The target was bacterial ribose 5-phosphate isomerase B.

Target sequence: MRIALGADHRGLSAAQAVVGHLRADGHEVSILGDASGSPCDYPDSAYMVASAVAEGVADRGILICGTGIGMCIAANKVRGVRAALAQDELSAQLSRTHNDANVLCLSADLLGHALVKRIVEVWFRTDFEGGRHARRLEKIRLIEEGRDPSQRNGSASFSDLESGRVDAKPPSAAPKASENRTTPRG

Starting minibinder: MRRRTRRERRIEAFAEAYLLIMRGSTSPEALARNARRLQRKFGVSLRTARRYMRIADRKKRRRR

A model of the two together, with the target as the first chain:
């Protein structure tokens, strides 16, 4: 895969281990931002990686800093990016199977290099499961567009109901049709 | 002595376009000059370099 990787000073040692591991597995890894010797703030490094993934210039992104939280937040502001902070092999696996995460965020302060390597291995070999998870990702896409995720499939908006002419469920967890008789959309 | 691949150089050129835009000049002349800088520095085609400069410029405008 084509991989874009960013790190700050706290993540440099873990980044080097990850780069070596991924290149040994035949991946192409580009180090971007501050870790490349082009000084910038952690949101700039996160933005470069996330944008490369969102524009299809890279297939996946990796962000490594102290806690991983700030870079994860910044990356998730880029449309089309699903950044996941993984703390263990299970969270890495679920971020792939359930969330189709395309950017992996790691804590250099909280994770030893052996666990980081295990997380990366699991994350890169785990496929998205699709099905009900794909439907939920579509709701995330609606949120990115500034839309109410309950408005899928031409259902009336909640404000249309207040104006008085379309029957719809409230914006609660209650299902619109209350049944699963229809074929899921693809 | 590891040689960068063509794909690695393209990703690096993409990221550099962001840095060049972050430094502020977005006139058509600056975009063209910076596209030629990307071409020379990373060995990407001028078409690719221009595309990356346009993407970075568009993203700067939308962040308002």
């Amino acid at each position: 895969m084509r991989i874009a990787l960013g790190a700050d000073h706290r993540g440099l040692s873990a980044a080097q281990a990850v780069v070596g591991h991924l290149r040994a597995d035949g991946h192409e890894v580009s180090i971007l931002g501050d870790a490349s010797g082009s000084p910038c703030d952690y949101p700039d490094s996160a933005y470069m990686v996330a944008s490369a993934v969102a524009e299809g210039v890279a297939d996946r992104g990796i962000l490594i800093c102290g806690t991983g939280i700030g870079m994860c937040i910044a990356a998730n502001k880029v449309r089309g990016v699903r950044a996941a902070l993984a703390q263990d092999e299970l969270s890495a696996q679920l971020s792939r199977t359930h969330n189709d995460a395309n950017v992996l965020c790691l804590s250099a302060d909280l994770l030893g290099h052996a666990l980081v390597k295990r997380i990366v291995e699991v994350w890169f070999r785990t496929d998205f499961e699709g099905g009900r998870h794909a439907r939920r990702l579509e709701k995330i896409r609606l949120i990115e567009e500034g839309r109410d995720p309950s408005q899928r499939n031409g259902s009336a908006s909640f404000s249309d109901l207040e104006s008085g002419r379309v029957d719809a469920k409230p914006p609660s967890a209650a299902p619109k049709a209350s049944e699963n008789r229809t074929t899921p959309r693809g | 002595m590891r040689r960068r691949t063509r794909r690695e150089r393209r990703i690096e050129a993409f990221a550099e376009a962001y840095l060049l835009i972050m430094r502020g000049s977005t006139s058509p002349e600056a975009l063209a000059r910076n596209a030629r800088r990307l071409q020379r520095k990373f060995g990407v085609s001028l078409r690719t370099a221009r595309r990356y400069m346009r993407i970075a410029d568009r993203k700067k405008r939308r962040r308002r």

Nothing here rests on measurement; the structures and the effects on binding were all predicted.

With R2K, I11T and K59F in place, predicted binding was weaker than for the parent, here the starting design. The binder's Arg2 had lain against the like-charged target Arg23, and its Lys59, in helix 3, had formed a salt bridge with target Glu55. Ile11, in binder helix 1, had nestled among target Ser30, Leu32, Val57 and Ala58. The mutant could not be placed reliably, so a lost charge pair and poorer hydrophobic packing were only plausible causes.

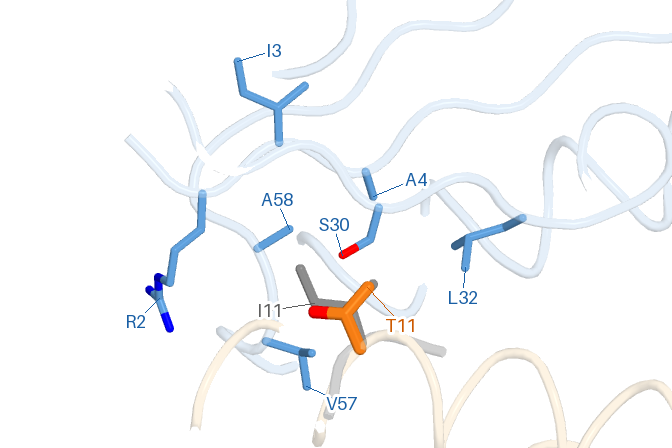
I11T near target Ser30, Leu32 and Val57, with the old side chain gray, the new one orange and target residues blue. Each close-up shows one of several predicted models, with close polar atoms joined by dashes; the description keeps to bonds found in a majority of the models.

The A15Q and R63Y design was classed as reducing predicted affinity. Binder Ala15 had sat against target Leu32 and Met48, while Arg63, in the binder's tail, had only grazed target Tyr47. No dependable pose emerged, but a long polar glutamine may have fitted badly where a methyl group had met hydrophobic side chains.

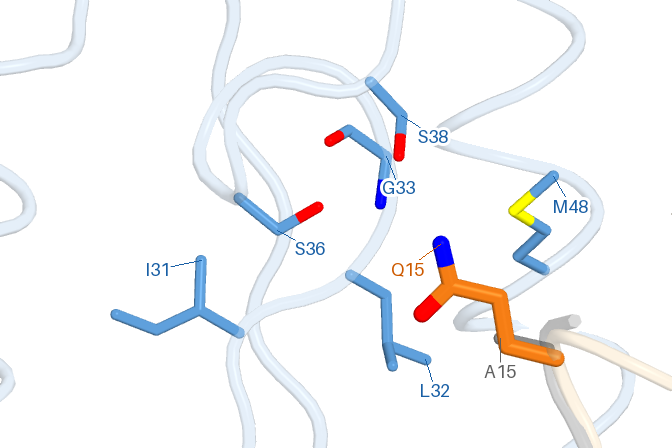
A15Q beside target Leu32 and Met48.

As far as predicted binding went, I11W with A15L was detrimental. Both mutations enlarged binder side chains that sat a helical turn apart and leaned on target Leu32. Crowding seemed a reasonable explanation, although the resulting complex was too uncertain to show it.

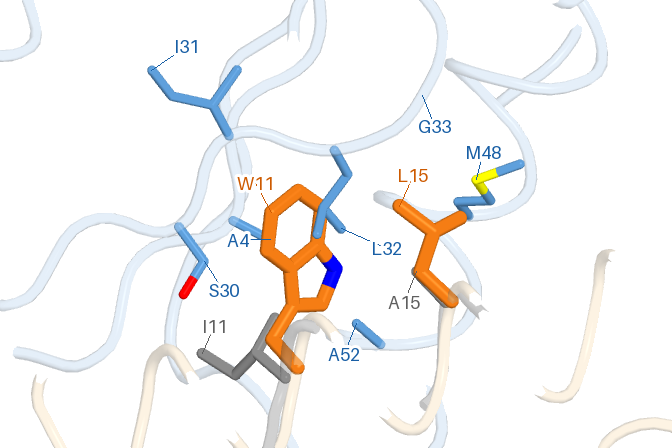
I11W and A15L laid onto the parent's pose, near target Ser30, Leu32 and Met48.

Carrying I11V and E12A, the binder was predicted to underperform the parent. Valine shortened the well-packed binder Ile11 by a carbon, and alanine replaced a glutamate that had merely brushed target Ser30 and Leu32. Looser packing was possible, but there was no trustworthy model to check, and the starting design remained the parent.

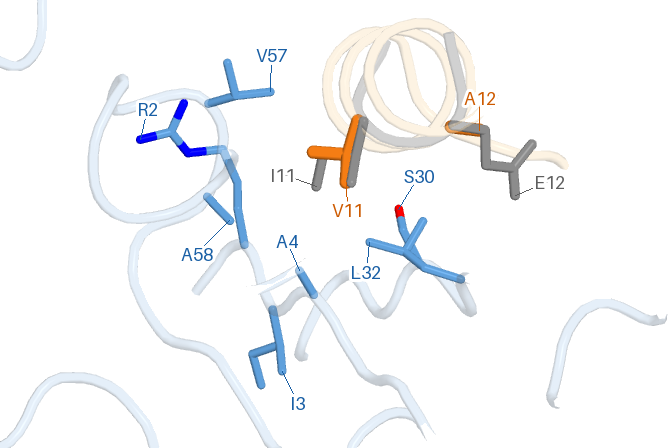
I11V and E12A near target Ser30, Leu32, Val57 and Ala58.

When T5Y and Y18M were introduced, the computed verdict was a large improvement. Binder Tyr18, in helix 1, had hydrogen-bonded to target Asp44; methionine gave that up but stayed against target Tyr47 and Met48, where a flexible nonpolar chain may have settled more easily. Thr5, in the binder's opening loop, had hydrogen-bonded to target Glu28, whereas tyrosine found no lasting partner.

Elsewhere, binder Glu12 gained a hydrogen bond to target Ser30 and binder Arg58 a salt bridge to target Glu55, while packing around target Arg2 and Glu28 loosened. Neither mutation could be credited alone, and both passed into the new parent.

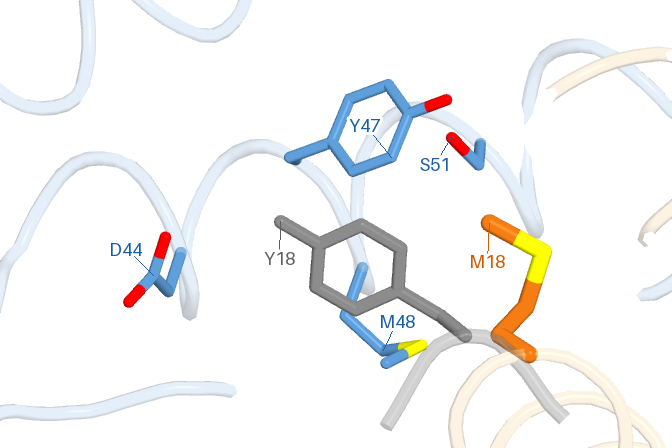
Y18M among target Asp44, Tyr47, Met48 and Ser51.

With I11Q and Y52F in place, modelled binding was far weaker than for this new parent. Binder position 52, in helix 3, touched target Val57 with or without its hydroxyl. Binder Gln11 made hydrogen bonds to the backbone of target Ile3 and Ala4, but lost the isoleucine's contacts with target Arg2, Leu32 and Ala58. Those bonds perhaps failed to repay the cost of burying an amide in a largely nonpolar site.

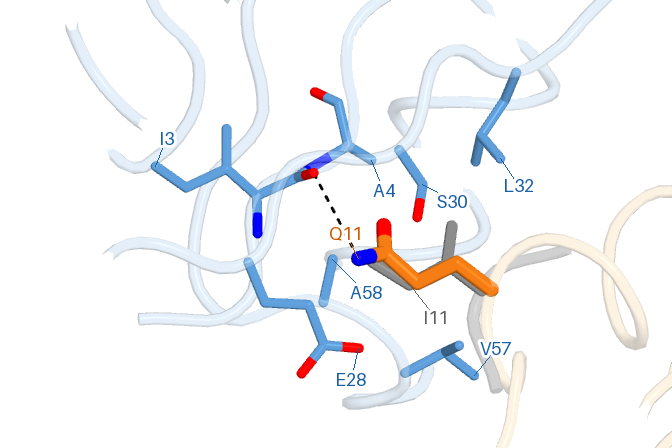
I11Q near target Ile3, Ala4, Ser30 and Val57.

The combination of R10K, I11V and I55E was classed as sharply lowering predicted affinity. Lysine kept a positive charge at binder position 10, near target Arg2, and valine again trimmed binder Ile11. Ile55, in binder helix 3, had rested on target Glu55, so a glutamate there would be expected to repel it. Without a reliable pose, this remained an inference.

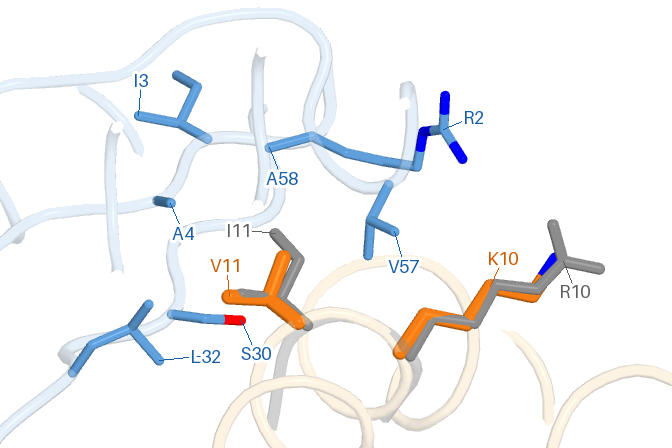
I11V and R10K laid onto the parent's pose, near target Arg2, Leu32 and Val57.

For predicted binding, A15G with R63L was neutral. Binder Gly15 only skimmed target Leu32 and Met48, and binder Leu63 lay against target Tyr47 as the arginine had, suggesting that this contact needed no charge. Binder Met22 reached target Met48, while the hydrogen bond from binder Glu12 to target Ser30 disappeared. The parent was retained.

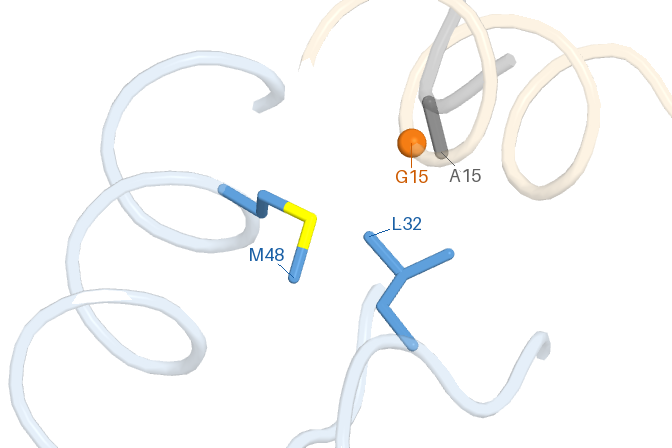
A15G beside target Leu32 and Met48.

With R2Y, A15G and K59R included, the binder was expected to track the parent closely. Neither residue at binder position 2 held a steady contact, and Gly15 again made only glancing ones. Binder Arg59 kept the salt bridge to target Glu55 and added a hydrogen bond to target Ser51, which binder Met18 now also touched. Losing the bond between binder Glu12 and target Ser30 may have offset these gains, and the parent stayed unchanged.

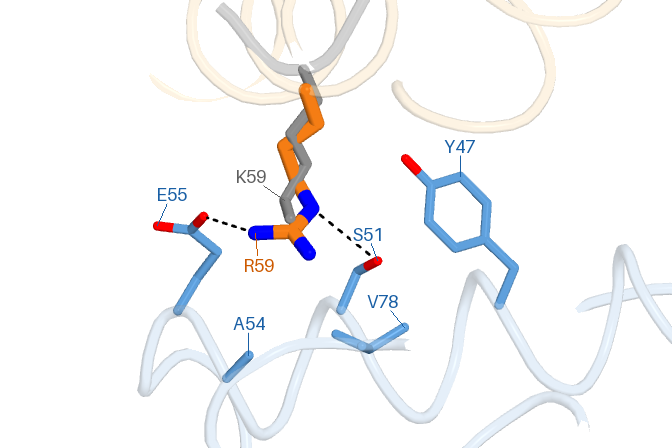
K59R near target Tyr47, Ser51 and Glu55.

When I11A and I55E were introduced, the predicted verdict was severe impairment. Alanine removed most of the binder side chain that had spanned target Ala4, Leu32 and Val57, while the new glutamate again put an acid where the binder had met target Glu55. Either could have done the damage, and no convincing pose was found.

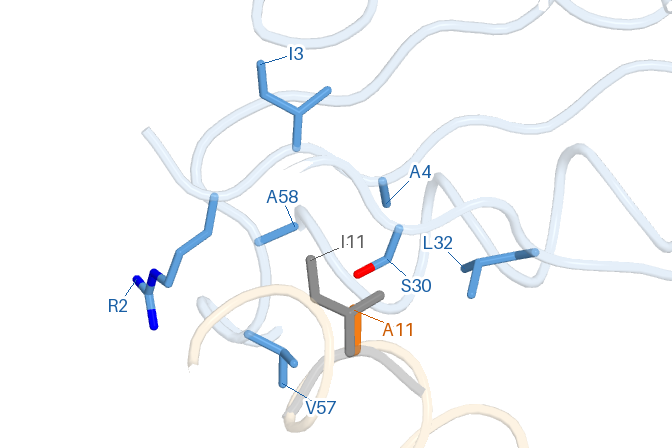
I11A laid onto the parent's pose, among target Ala4, Leu32, Val57 and Ala58.

With F14E, A15V and L19M in place, computed binding was far weaker than for the parent. Phe14, in binder helix 1, had covered target Ser51, Ala52, Glu55 and Val57, and binder Ala15 and Leu19 had both met target Met48. The mutant's placement was uncertain, but exchanging a ring for an acid beside target Glu55 looked unfavorable, and branched valine may have added crowding.

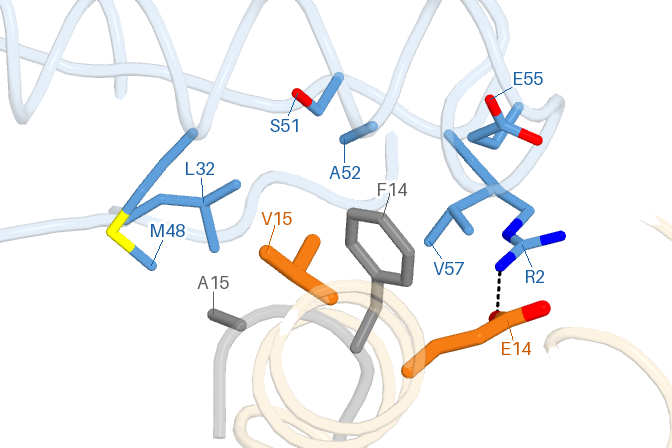
F14E and A15V near target Met48, Ala52, Glu55 and Val57.

The F14Y and L19R design fell into the affinity-reducing class by prediction. Binder Tyr14 kept most of the ring's packing and hydrogen-bonded to target Ser51, but no longer touched target Glu55. Binder Arg19 lost the leucine's contact with target Met48 and found no stable replacement. The added hydrogen bond apparently did not make up for the lost packing.

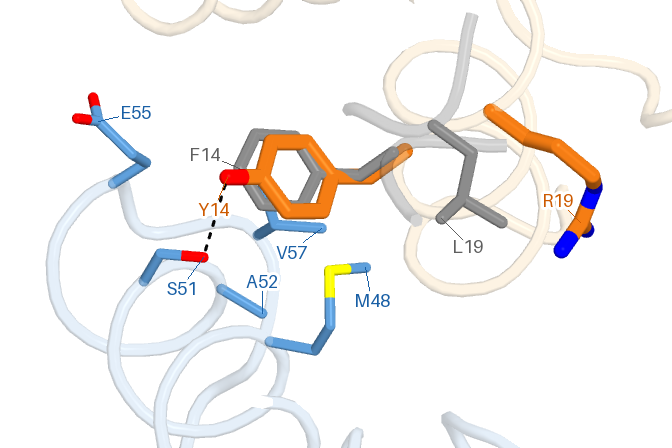
F14Y and L19R near target Met48, Ser51 and Glu55.

As far as modelled binding went, E12L with F14M was strongly detrimental. Leucine could not reproduce the side-chain hydrogen bond from binder Glu12 to target Ser30, though earlier designs had lost that bond without evident harm. This cast suspicion on the loss of the flat ring of binder Phe14, but the mutations were not separated and the pose was unresolved.

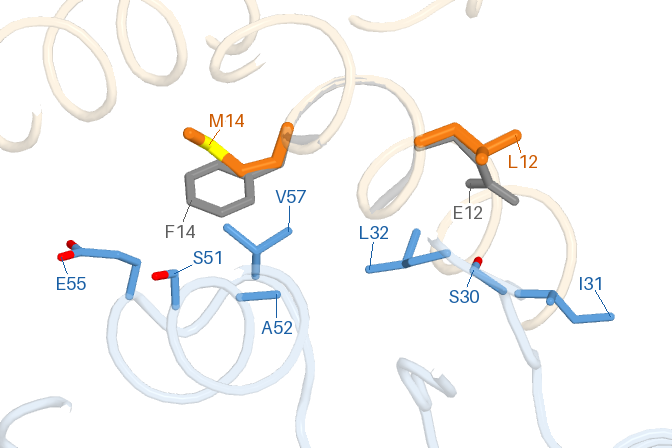
F14M and E12L laid onto the parent's pose, near target Ser30, Ser51, Ala52 and Val57.

Carrying Y5T, R7A and K59R, the binder was predicted to outbind the parent. The restored binder Thr5 recovered its hydrogen bond to target Glu28. Binder Ala7 tucked against target Arg2 and Glu28, where the parent's arginine had held no steady contact, perhaps because a small neutral residue could approach the target's arginine more easily. Binder Arg59 again engaged target Ser51 and Glu55.

Binder Glu8 also returned to target Glu28 and binder Arg2 to target Arg23, although binder Glu12 lost its bond to target Ser30. The amino-terminal end seemed to have reseated, and this design became the parent.

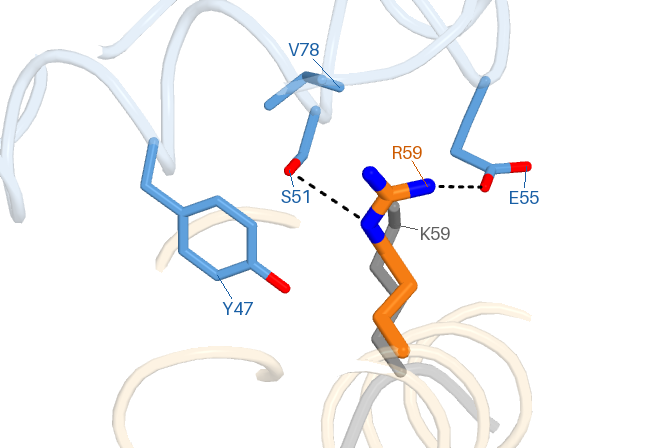
K59R beside target Tyr47, Ser51, Glu55 and Val78.

When R2Y and A15G were introduced into that parent, the computed verdict was improvement. Binder Tyr2 lay against target Arg23 without the like-charge pairing of the arginine it replaced. Gly15 relaxed the binder's contact with target Leu32, and binder Met22 settled onto target Asp44 and Met48, while binder Ile11 slipped off target Ala58. This pair had earlier been neutral alongside K59R, so its benefit may have depended on position 2 already lying within reach of the target. Both mutations were kept.

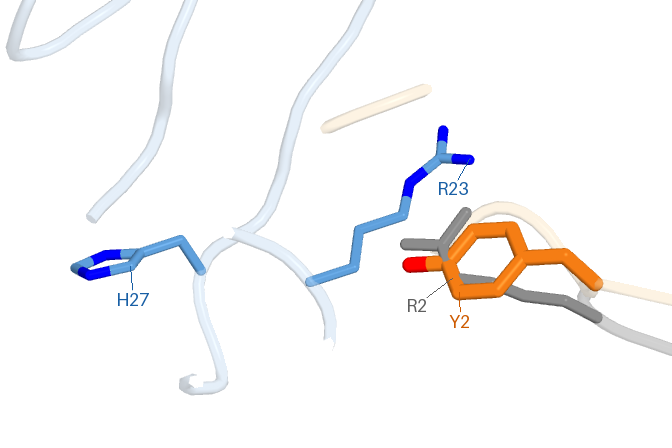
R2Y beside target Arg23 and His27.

That design was the best overall, with a confidently modelled interface and far better predicted binding than the start, from which it differed by R2Y, R7A, A15G, Y18M and K59R.

Final sequence: MYRRTRAERRIEAFGEAMLLIMRGSTSPEALARNARRLQRKFGVSLRTARRYMRIADRRKRRRR

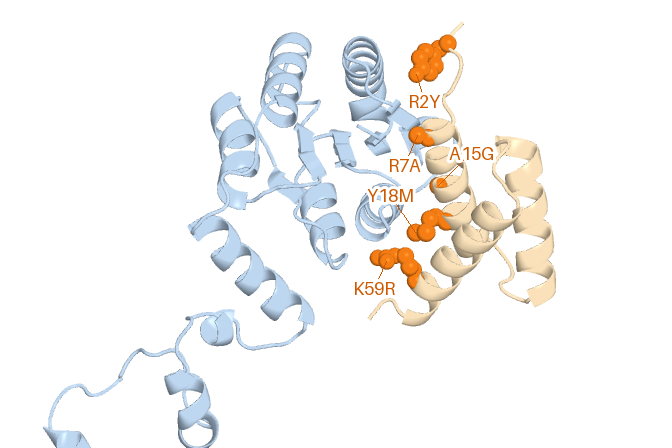
The final complex, with the target pale blue, the binder pale orange and side chains that differ from the start as orange spheres.

The predictions favored a largely hydrophobic face on binder helix 1: Ile11 against target Ala4, Ser30 and Leu32, Phe14 over target Ala52 and Val57, and Met18, Leu19 and Met22 around target Met48. They also favored small residues at binder positions 7 and 15. At the edges, the best design paired binder Tyr2 with target Arg23, binder Thr5 with target Glu28, binder Glu8 with target Arg23 and the Val29 backbone, and binder Arg59 with target Ser51 and Glu55.

Designs fared worse in the predictions whenever they replaced binder Ile11 or Phe14, enlarged position 15, put arginine at 19, or set an acid at 55 opposite target Glu55. Because mutations always came in groups, these were patterns to avoid rather than isolated effects.